# Editing a minibinder against dihydrofolate reductase

The target was dihydrofolate reductase from Alphaproteobacteria.

Target sequence: MSAEAKIAFVVAAAENGVIGRGGRLPWRLPTDLRRFRRLTLGKPVIMGRKTFESIGRPLDGRDTIVLTRRPLTQAPGVHAAPSIEAALALARRLAAERGVDEIMVAGGEEVFRAALPLAARIYLTLVRAAPEGDTRFDLPDPRTWRESSREPMPRGPDDQFPADFIVLDRQA

Starting binder sequence: YSQPFLDLKRQIENFLIMEGVNPFNLEALKKFLKSYLEFFKKYLAIAGKDYDKKIKLIIDVSEELIKKYAAQQ

Predicted structure:
């Protein structure tokens, strides 16, 4: 069971591939942040230091693994790992302890790139916008990634843009 | 408002959502903001750099958030 925990990305990307600008999301989409919570709660979550700092504090109900070689202030449920291999080894152990079958990867760009060869699933929010940005998520190759579902994001009053919730599974 | 103020306000609002805290429950919002401040007092004291400036910014943003969500009751 734990040896079979799958690596899944959770990412919001614009139509032009942008995922961030200046260490922040280039949009405000509360509905997508609620989806992020639903997808990650109870699971190990791997992220880069810049992504962790943009969140600002450890997420309750999750084990957060921050990919960094720099010292990280200790807090309950927060772990530092110096490499993607170390992060995944820790995440697999935590997933087994929690009895969950997914390890979440929440970005940023460099962490997604490092983990992509190992990812089995991408929970993509495709934001119907093309903002300027300095970090990107390459659109998944349809020869490698099959779209398993797509539904429009239910647009709330504070959601700046329309978006689609897309699930992509790696093809065998 | 300064860019650091606006950035922190957005960060905290996103974090409230990611933690499932309802900011229109003012008791819950105030409890969360107090916990947020106490977290940074503890960890920023270790670093020492810009402590007073950063703590004041958190207090100022917290007061604005309480005002914002109280006005929408």
């Amino acid at each position: 069971m734990s040896a079979e925990a799958k690596i899944a990305f959770v990412v919001a990307a614009a139509e032009n591939g942008v995922i961030g600008r200046g260490g922040r999301l280039p949009w405000r989409l509360p509905t997508d942040l609620r989806r992020f919570r639903r997808l990650t709660l109870g699971k190990p979550v791997i992220m880069g230091r810049k992504t962790f700092e943009s969140i600002g504090r450890p997420l309750d109900g999750r084990d957060t693994i921050v990919l960094t070689r720099r010292p990280l202030t200790q807090a309950p449920g927060v772990h530092a790992a110096p490499s993607i291999e170390a992060a995944l080894a820790l995440a697999r152990r935590l997933a087994a302890e929690r009895g969950v079958d997914e390890i979440m990867v929440a970005g940023g760009e460099e962490v997604f790139r490092a983990a992509l060869p190992l990812a089995a699933r991408i929970y993509l929010t495709l934001v119907r916008a093309a903002p300027e940005g300095d970090t990107r998520f390459d659109l998944p190759d349809p020869r490698t990634w099959r779209e398993s579902s797509r539904e429009p994001m239910p647009r709330g009053p504070d959601d700046q843009f329309p978006a689609d919730f897309i699930v992509l599974d790696r093809q065998a | 408002y300064s860019q650091p103020f606006l950035d922190l306000k957005r960060q905290i609002e996103n974090f409230l959502i990611m933690e499932g805290v309802n900011p229109f429950n003012l008791e819950a919002l105030k409890k969360f903001l107090k916990s947020y401040l106490e977290f940074f007092k503890k960890y920023l004291a270790i670093a020492g750099k810009d402590y007073d400036k950063k703590i004041k910014l958190i207090i100022d943003v917290s007061e604005e958030l309480i005002k914002k969500y109280a006005a929408q009751q």

All structures here were computed, so every effect on binding is a prediction and not a measurement.

## Step 1: S35W

S35W lowered predicted affinity relative to the starting design, which remained the baseline. On the binder's second helix, S35 had formed a hydrogen bond with target R57. Tryptophan replaces a compact hydroxyl with a bulky ring system, probably a poor fit for that interaction, although the variant could not be placed reliably on the target.

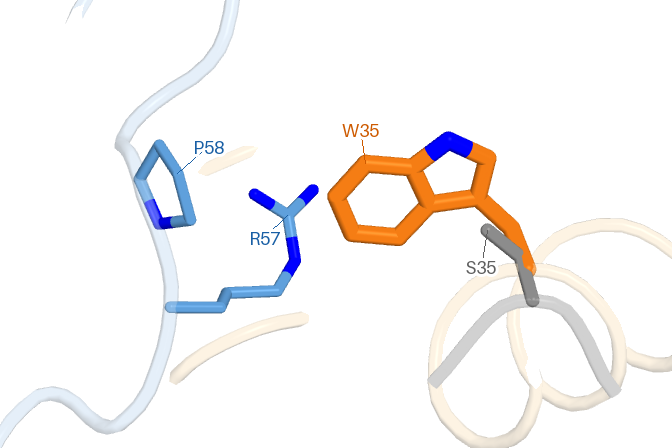
S35W beside target R57 and P58, with the old side chain in gray, the new one in orange and target residues in blue. Here and below, any dashes link polar atoms that lie close in one sampled model; the description keeps to bonds found in a majority of the models.

## Step 2: Q11Y/F40S

The Q11Y/F40S variant was expected to be a weaker binder and was set aside. Q11, on the binder's first helix, had hydrogen-bonded to the backbone of target E53 and S54 and rested against I55. Binder F40, on the second helix, had only grazed target G56. Tyrosine may have been unable to reproduce the amide's hydrogen bonds, but with paired edits and no dependable model of the complex, the cause stayed open.

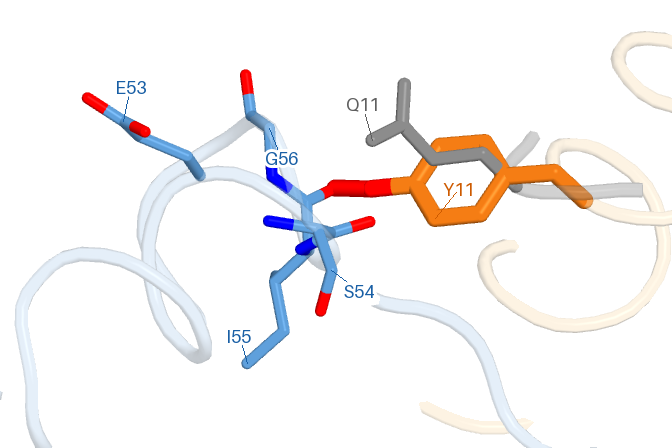
Q11Y with target E53, S54, I55 and G56.

## Step 3: N14D/G20Y

Predicted affinity was lower with N14D/G20Y, so the baseline stood. N14, on the binder's first helix, had hydrogen-bonded to target R28 and touched L33, while the binder's loop residue G20 lay just within reach of target R37. The variant's binding geometry was uncertain. A charge beside a leucine could be costly, as could a large ring in place of a flexible glycine.

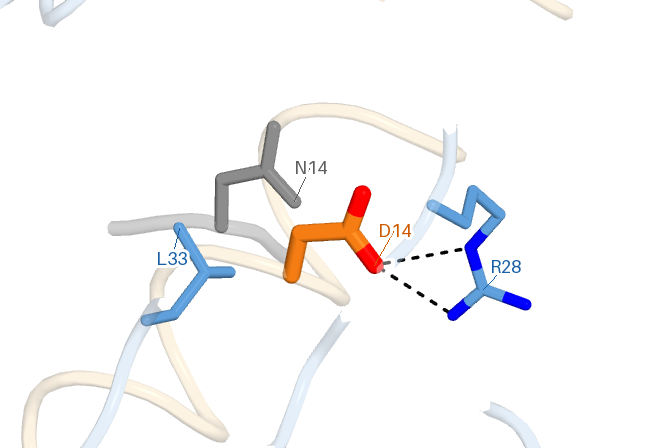
N14D near target R28 and L33.

## Step 4: M18E/Y43T

M18E/Y43T gave much lower predicted affinity and was dropped. From the binder's first helix, M18 had nestled against target L33, F36 and I55. From the second, Y43 had leaned on target T73 and Q74. No trustworthy bound structure emerged, but burying a carboxylate among hydrophobic side chains is usually expensive. Losing the tyrosine ring may have added to the cost.

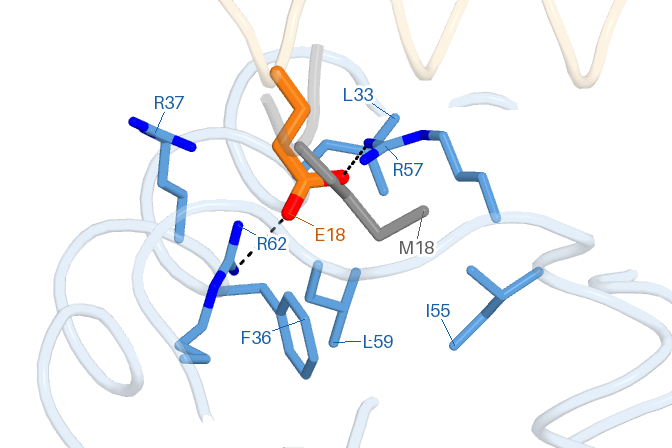
M18E among target L33, F36, I55 and L59.

## Step 5: Q11V/E19R

With Q11V/E19R, the design was expected to be a far weaker binder, and neither edit was kept. E19, on the binder's first helix, had formed a salt bridge with target R62, despite lying near the acidic D60. Reversing its charge would turn that bridge into a repulsion, and valine cannot make the side-chain hydrogen bonds of binder Q11. Both explanations were tentative because the variant's placement was unresolved.

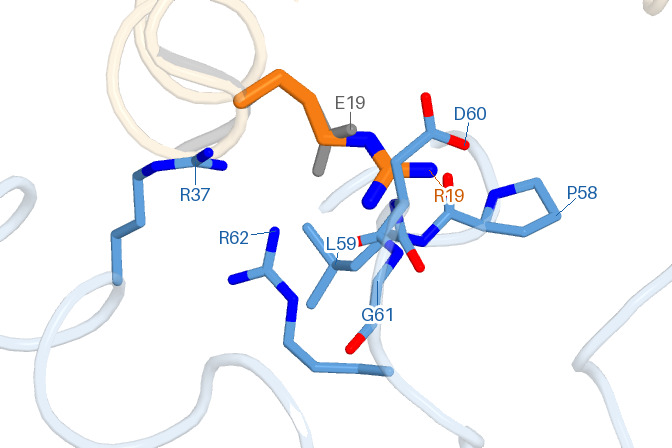
E19R laid onto the earlier design's pose, near target R37, L59, D60 and R62.

## Step 6: R10Q

R10Q raised predicted affinity and became the baseline. On the binder's first helix, R10 had held a positive charge close to target R24. The neutral glutamine instead lay against target R28 and hydrogen-bonded to it, and elsewhere binder F39 gained contact with target A75. This arginine-bearing target loop probably suited a polar partner that did not repel it.

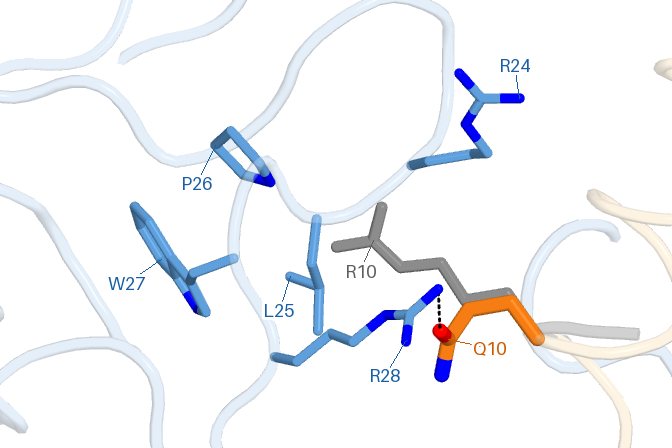
R10Q alongside the target stretch from R24 to R28.

## Step 7: G20D

Adding G20D left predicted affinity about the same, and it was not carried forward. The aspartate in the binder's loop made fuller contact with target R37 than glycine had, but formed no salt bridge. Meanwhile, the backbone of binder E19 lost its hydrogen bond to that arginine. The gain and the loss may have cancelled.

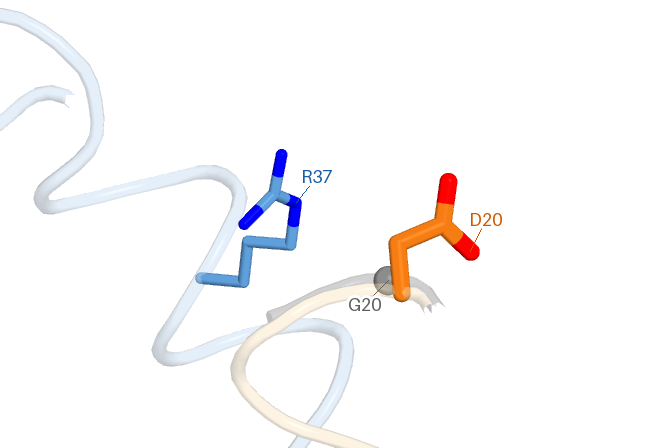
G20D next to target R37.

## Step 8: Q10E

The Q10E variant was expected to bind about as well as the baseline, which kept Q10. Glutamate gave up the hydrogen bond to target R28 and only brushed W27 and R28. Since neutral and acidic side chains fared alike, the benefit of R10Q probably came more from removing a positive charge than from adding that particular bond.

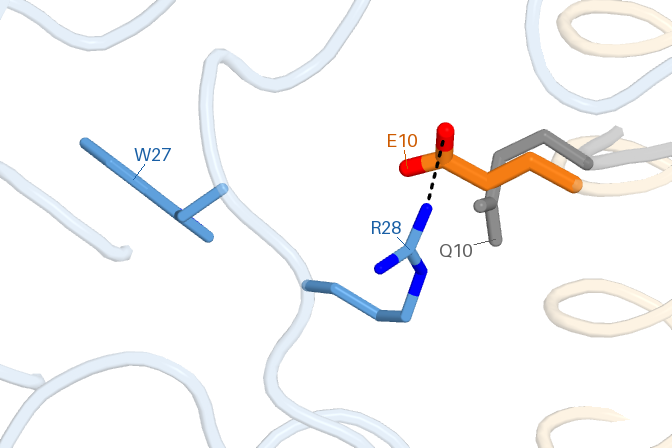
Q10E with target W27 and R28.

## Step 9: N14V/G20Q

Predicted affinity fell sharply with N14V/G20Q, and the pair was discarded. In the baseline, binder N14 sat against target L33, and binder G20 had only marginal contact with target R37. Valine might seem a natural neighbor for leucine, so these contacts did not explain the result, and the variant yielded no reliable complex. Valine's modest tendency to form helices was one possible factor.

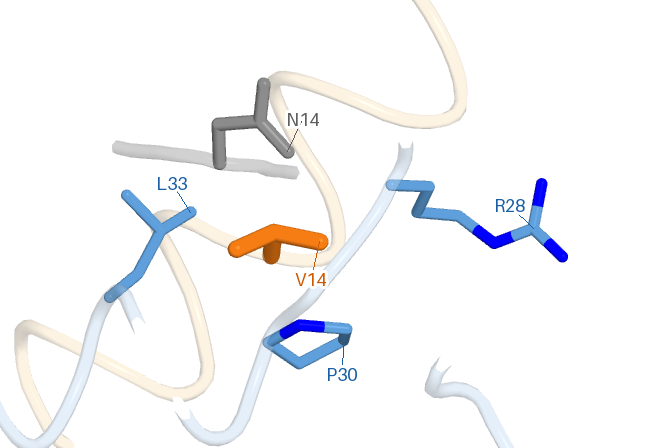
N14V near target R28, P30 and L33.

## Step 10: Q3H/M18H

Q3H/M18H was expected to make a much weaker binder and was not adopted. Q3, early in the binder's first helix, had no lasting contact with the target, whereas M18 occupied the patch formed by target L33, F36 and I55. Suspicion therefore fell on the rigid, polar histidine at position 18, although the edits were not separated and the bound arrangement was uncertain.

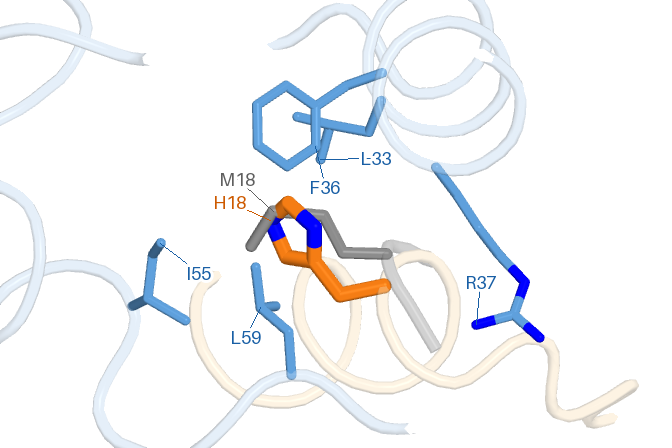
M18H among target L33, F36, I55 and L59.

## Step 11: M18I/F40Q

Predicted affinity was much higher with M18I/F40Q, and both edits joined R10Q in the baseline. Binder I18 no longer reached target I55, but kept the contacts with L33 and F36 and the backbone hydrogen bonds to R37 and R62. Binder Q40 hydrogen-bonded to the backbone of target G56, where F40 had made no persistent contact.

Elsewhere, binder E19 gained a salt bridge with target R57, and binder Y36 and F39 met target G56 and F52, respectively. Isoleucine plausibly preserved the hydrophobic fit while glutamine supplied a polar anchor, but neither edit could be credited alone.

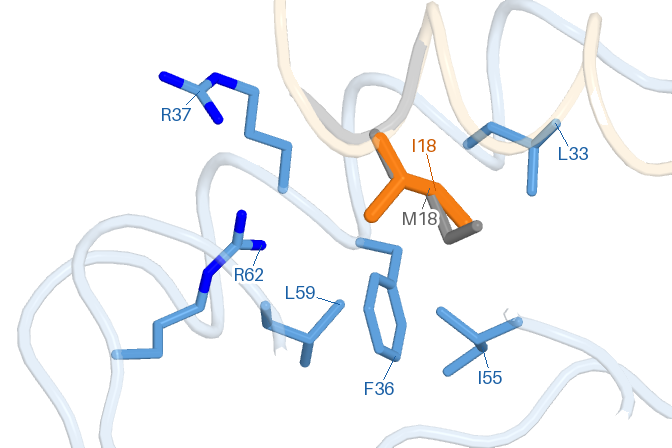
M18I with target L33, F36, R37 and R62.

## Step 12: Q10T/F39D

The Q10T/F39D variant had far lower predicted affinity than the new baseline and was rejected. F39, on the binder's second helix, had spread across target F52, G56, R57, P58, T73 and A75. Aspartate traded that for a salt bridge with target R57, while binder E19 lost its own bridge to that residue. Binder T10 lost touch with target R28, and binder Q11 lost its bond to the backbone of target E53. The new charge pair apparently could not repay these combined losses.

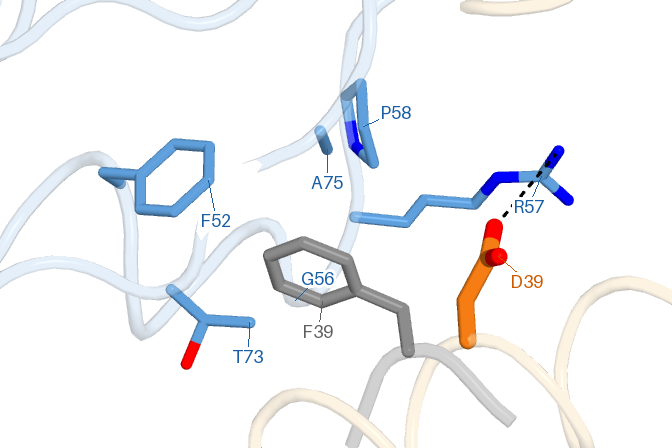
F39D with target F52, G56, R57, P58, T73 and A75.

## Step 13: Q72M

Q72M made no appreciable difference to predicted affinity, so the baseline was retained. The position lay on the binder's third helix, where neither glutamine nor methionine engaged the target consistently. A more hydrophobic side chain presumably offered little without a target surface to cover.

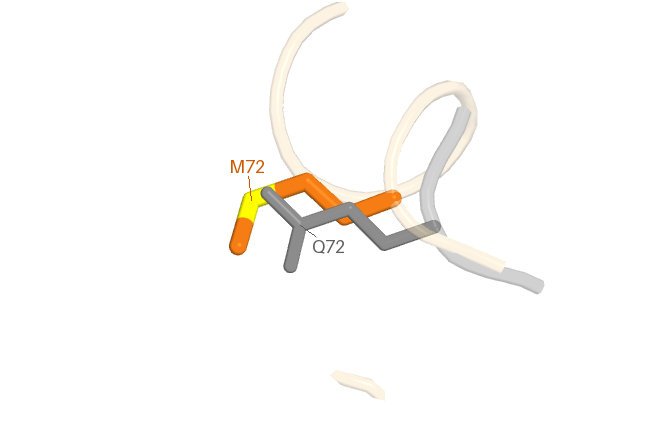
Q72M, with no target residue close enough to be drawn.

## Step 14: Q11N/F39A

A much weaker binder was expected from Q11N/F39A, which was left behind. Binder Q11 had hydrogen-bonded to target R24 and the backbone of E53 and S54. Asparagine, one carbon shorter, only skimmed R24 and S54. Binder A39 kept just target R57 from the phenylalanine's broad footprint, and binder Y43 lost its hydrogen bonds to target E53 and T73. Each edit preserved polar or nonpolar character, suggesting that reach and size mattered too.

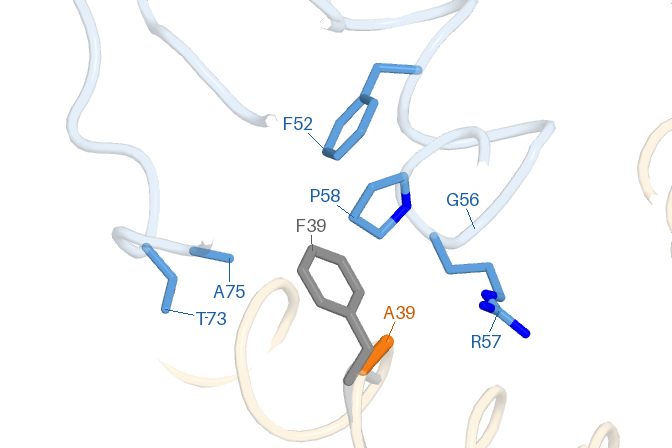
F39A near target F52, R57, P58 and T73.

## Step 15: Q40D/Y43D

Q40D/Y43D reduced predicted affinity, and the baseline held. Binder D40 exchanged the hydrogen bond to target G56 for a salt bridge with R57, while binder E19 and S35 lost their links to that arginine. Binder D43 hydrogen-bonded to target T73 but surrendered the tyrosine's contacts with F52, E53 and L72. The new bridge may simply have displaced existing partners, leaving the lost aromatic surface uncompensated.

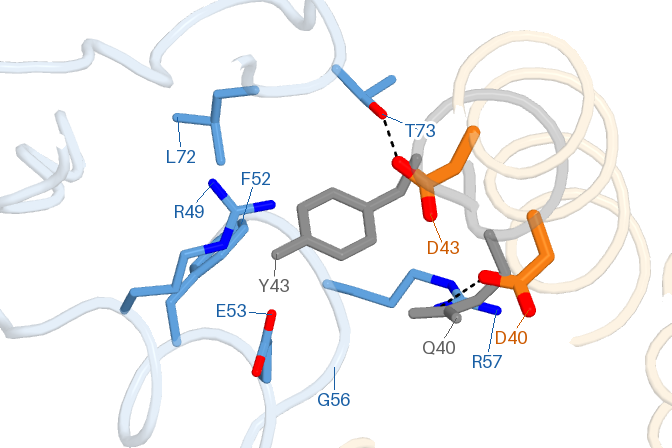
Q40D and Y43D with target F52, E53, G56, R57 and T73.

## Step 16: L8F/Y36F

Predicted affinity was essentially unchanged by L8F/Y36F, and the edits were not retained. On the binder's first helix, L8 had scarcely reached target R24, and F8 found no regular partner. On the second, binder F36 stayed against target G56 and also touched R57. This suggested that the ring could do the job without tyrosine's hydroxyl.

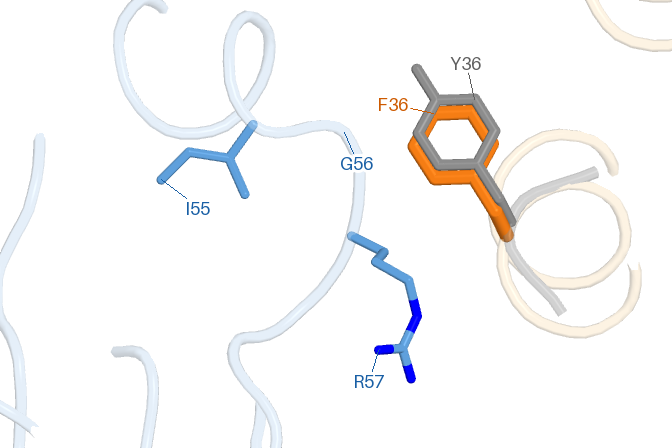
Binder Y36F beside target I55, G56 and R57.

## Step 17: Y1M/F32M

The Y1M/F32M variant was expected to be a stronger binder and became the baseline. Neither residue at the binder's N terminus held any sustained target contact. On the second helix, F32 had pressed against target R57, whereas M32 only grazed R57 and D60.

Binder I18 gained contact with target L59, but binder F15, K42 and Y43 lost interactions with target I55, T73 and L72, respectively. These shifts did not clearly explain the improvement or show which edit caused it.

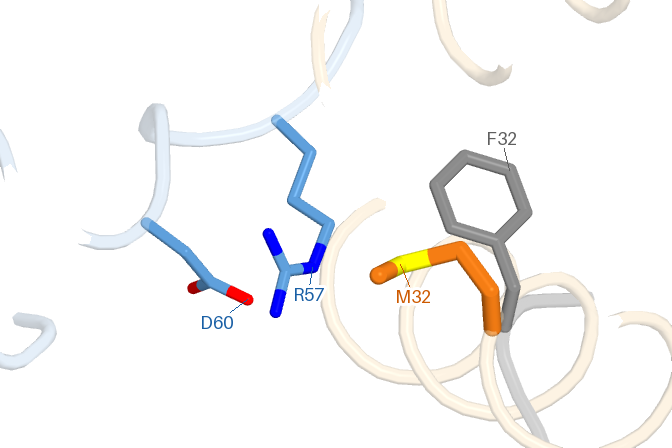
F32M near target R57 and D60.

## The resulting design: Y1M/R10Q/M18I/F32M/F40Q

The best design of the series combined the edits from steps 6, 11 and 17. Its predicted affinity was much higher than that of the start, and its interface was modeled with confidence.

Final binder sequence: MSQPFLDLKQQIENFLIIEGVNPFNLEALKKMLKSYLEFQKKYLAIAGKDYDKKIKLIIDVSEELIKKYAAQQ

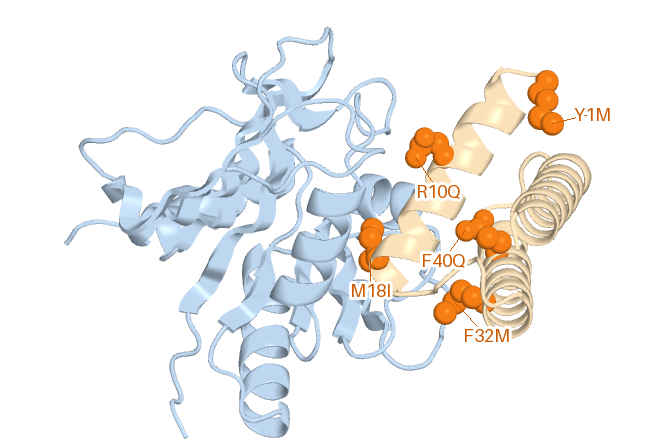
The whole final complex, with the target in pale blue, the binder in pale orange and side chains that differ from the start as orange spheres.

## What this target wants from a binder

On the binder's first helix, the predictions favored a nonpolar side chain at position 18, facing target L33, F36 and L59, with binder I17 covering the adjacent target P30, L33 and R34. Polar residues flanked this patch. Binder Q11 reached the backbone of target E53, while binder D7, E13 and E19 formed salt bridges with target R24, R28 and R62, respectively. At binder position 10, glutamine or glutamate was preferred to arginine.

On the second helix, the favored designs kept aromatic rings at binder positions 36, 39 and 43, with F39 spanning the target surface around F52, P58 and A75. They also had a small hydrogen-bonding side chain at position 35 for target R57, and glutamine at position 40 for the backbone of target G56. Methionines at binder positions 1 and 32 were favored together, for unclear reasons.

The predictions argued against arginine at binder position 10 and tryptophan at 35. Less directly, since the evidence came from paired edits, they discouraged polar or charged residues at 18, charge reversal at 19, replacing Q11 or N14, and shrinking F39 or Y43. Although the site was rich in arginines, new salt bridges did not raise predicted affinity when they came at the expense of aromatic packing and established hydrogen bonds.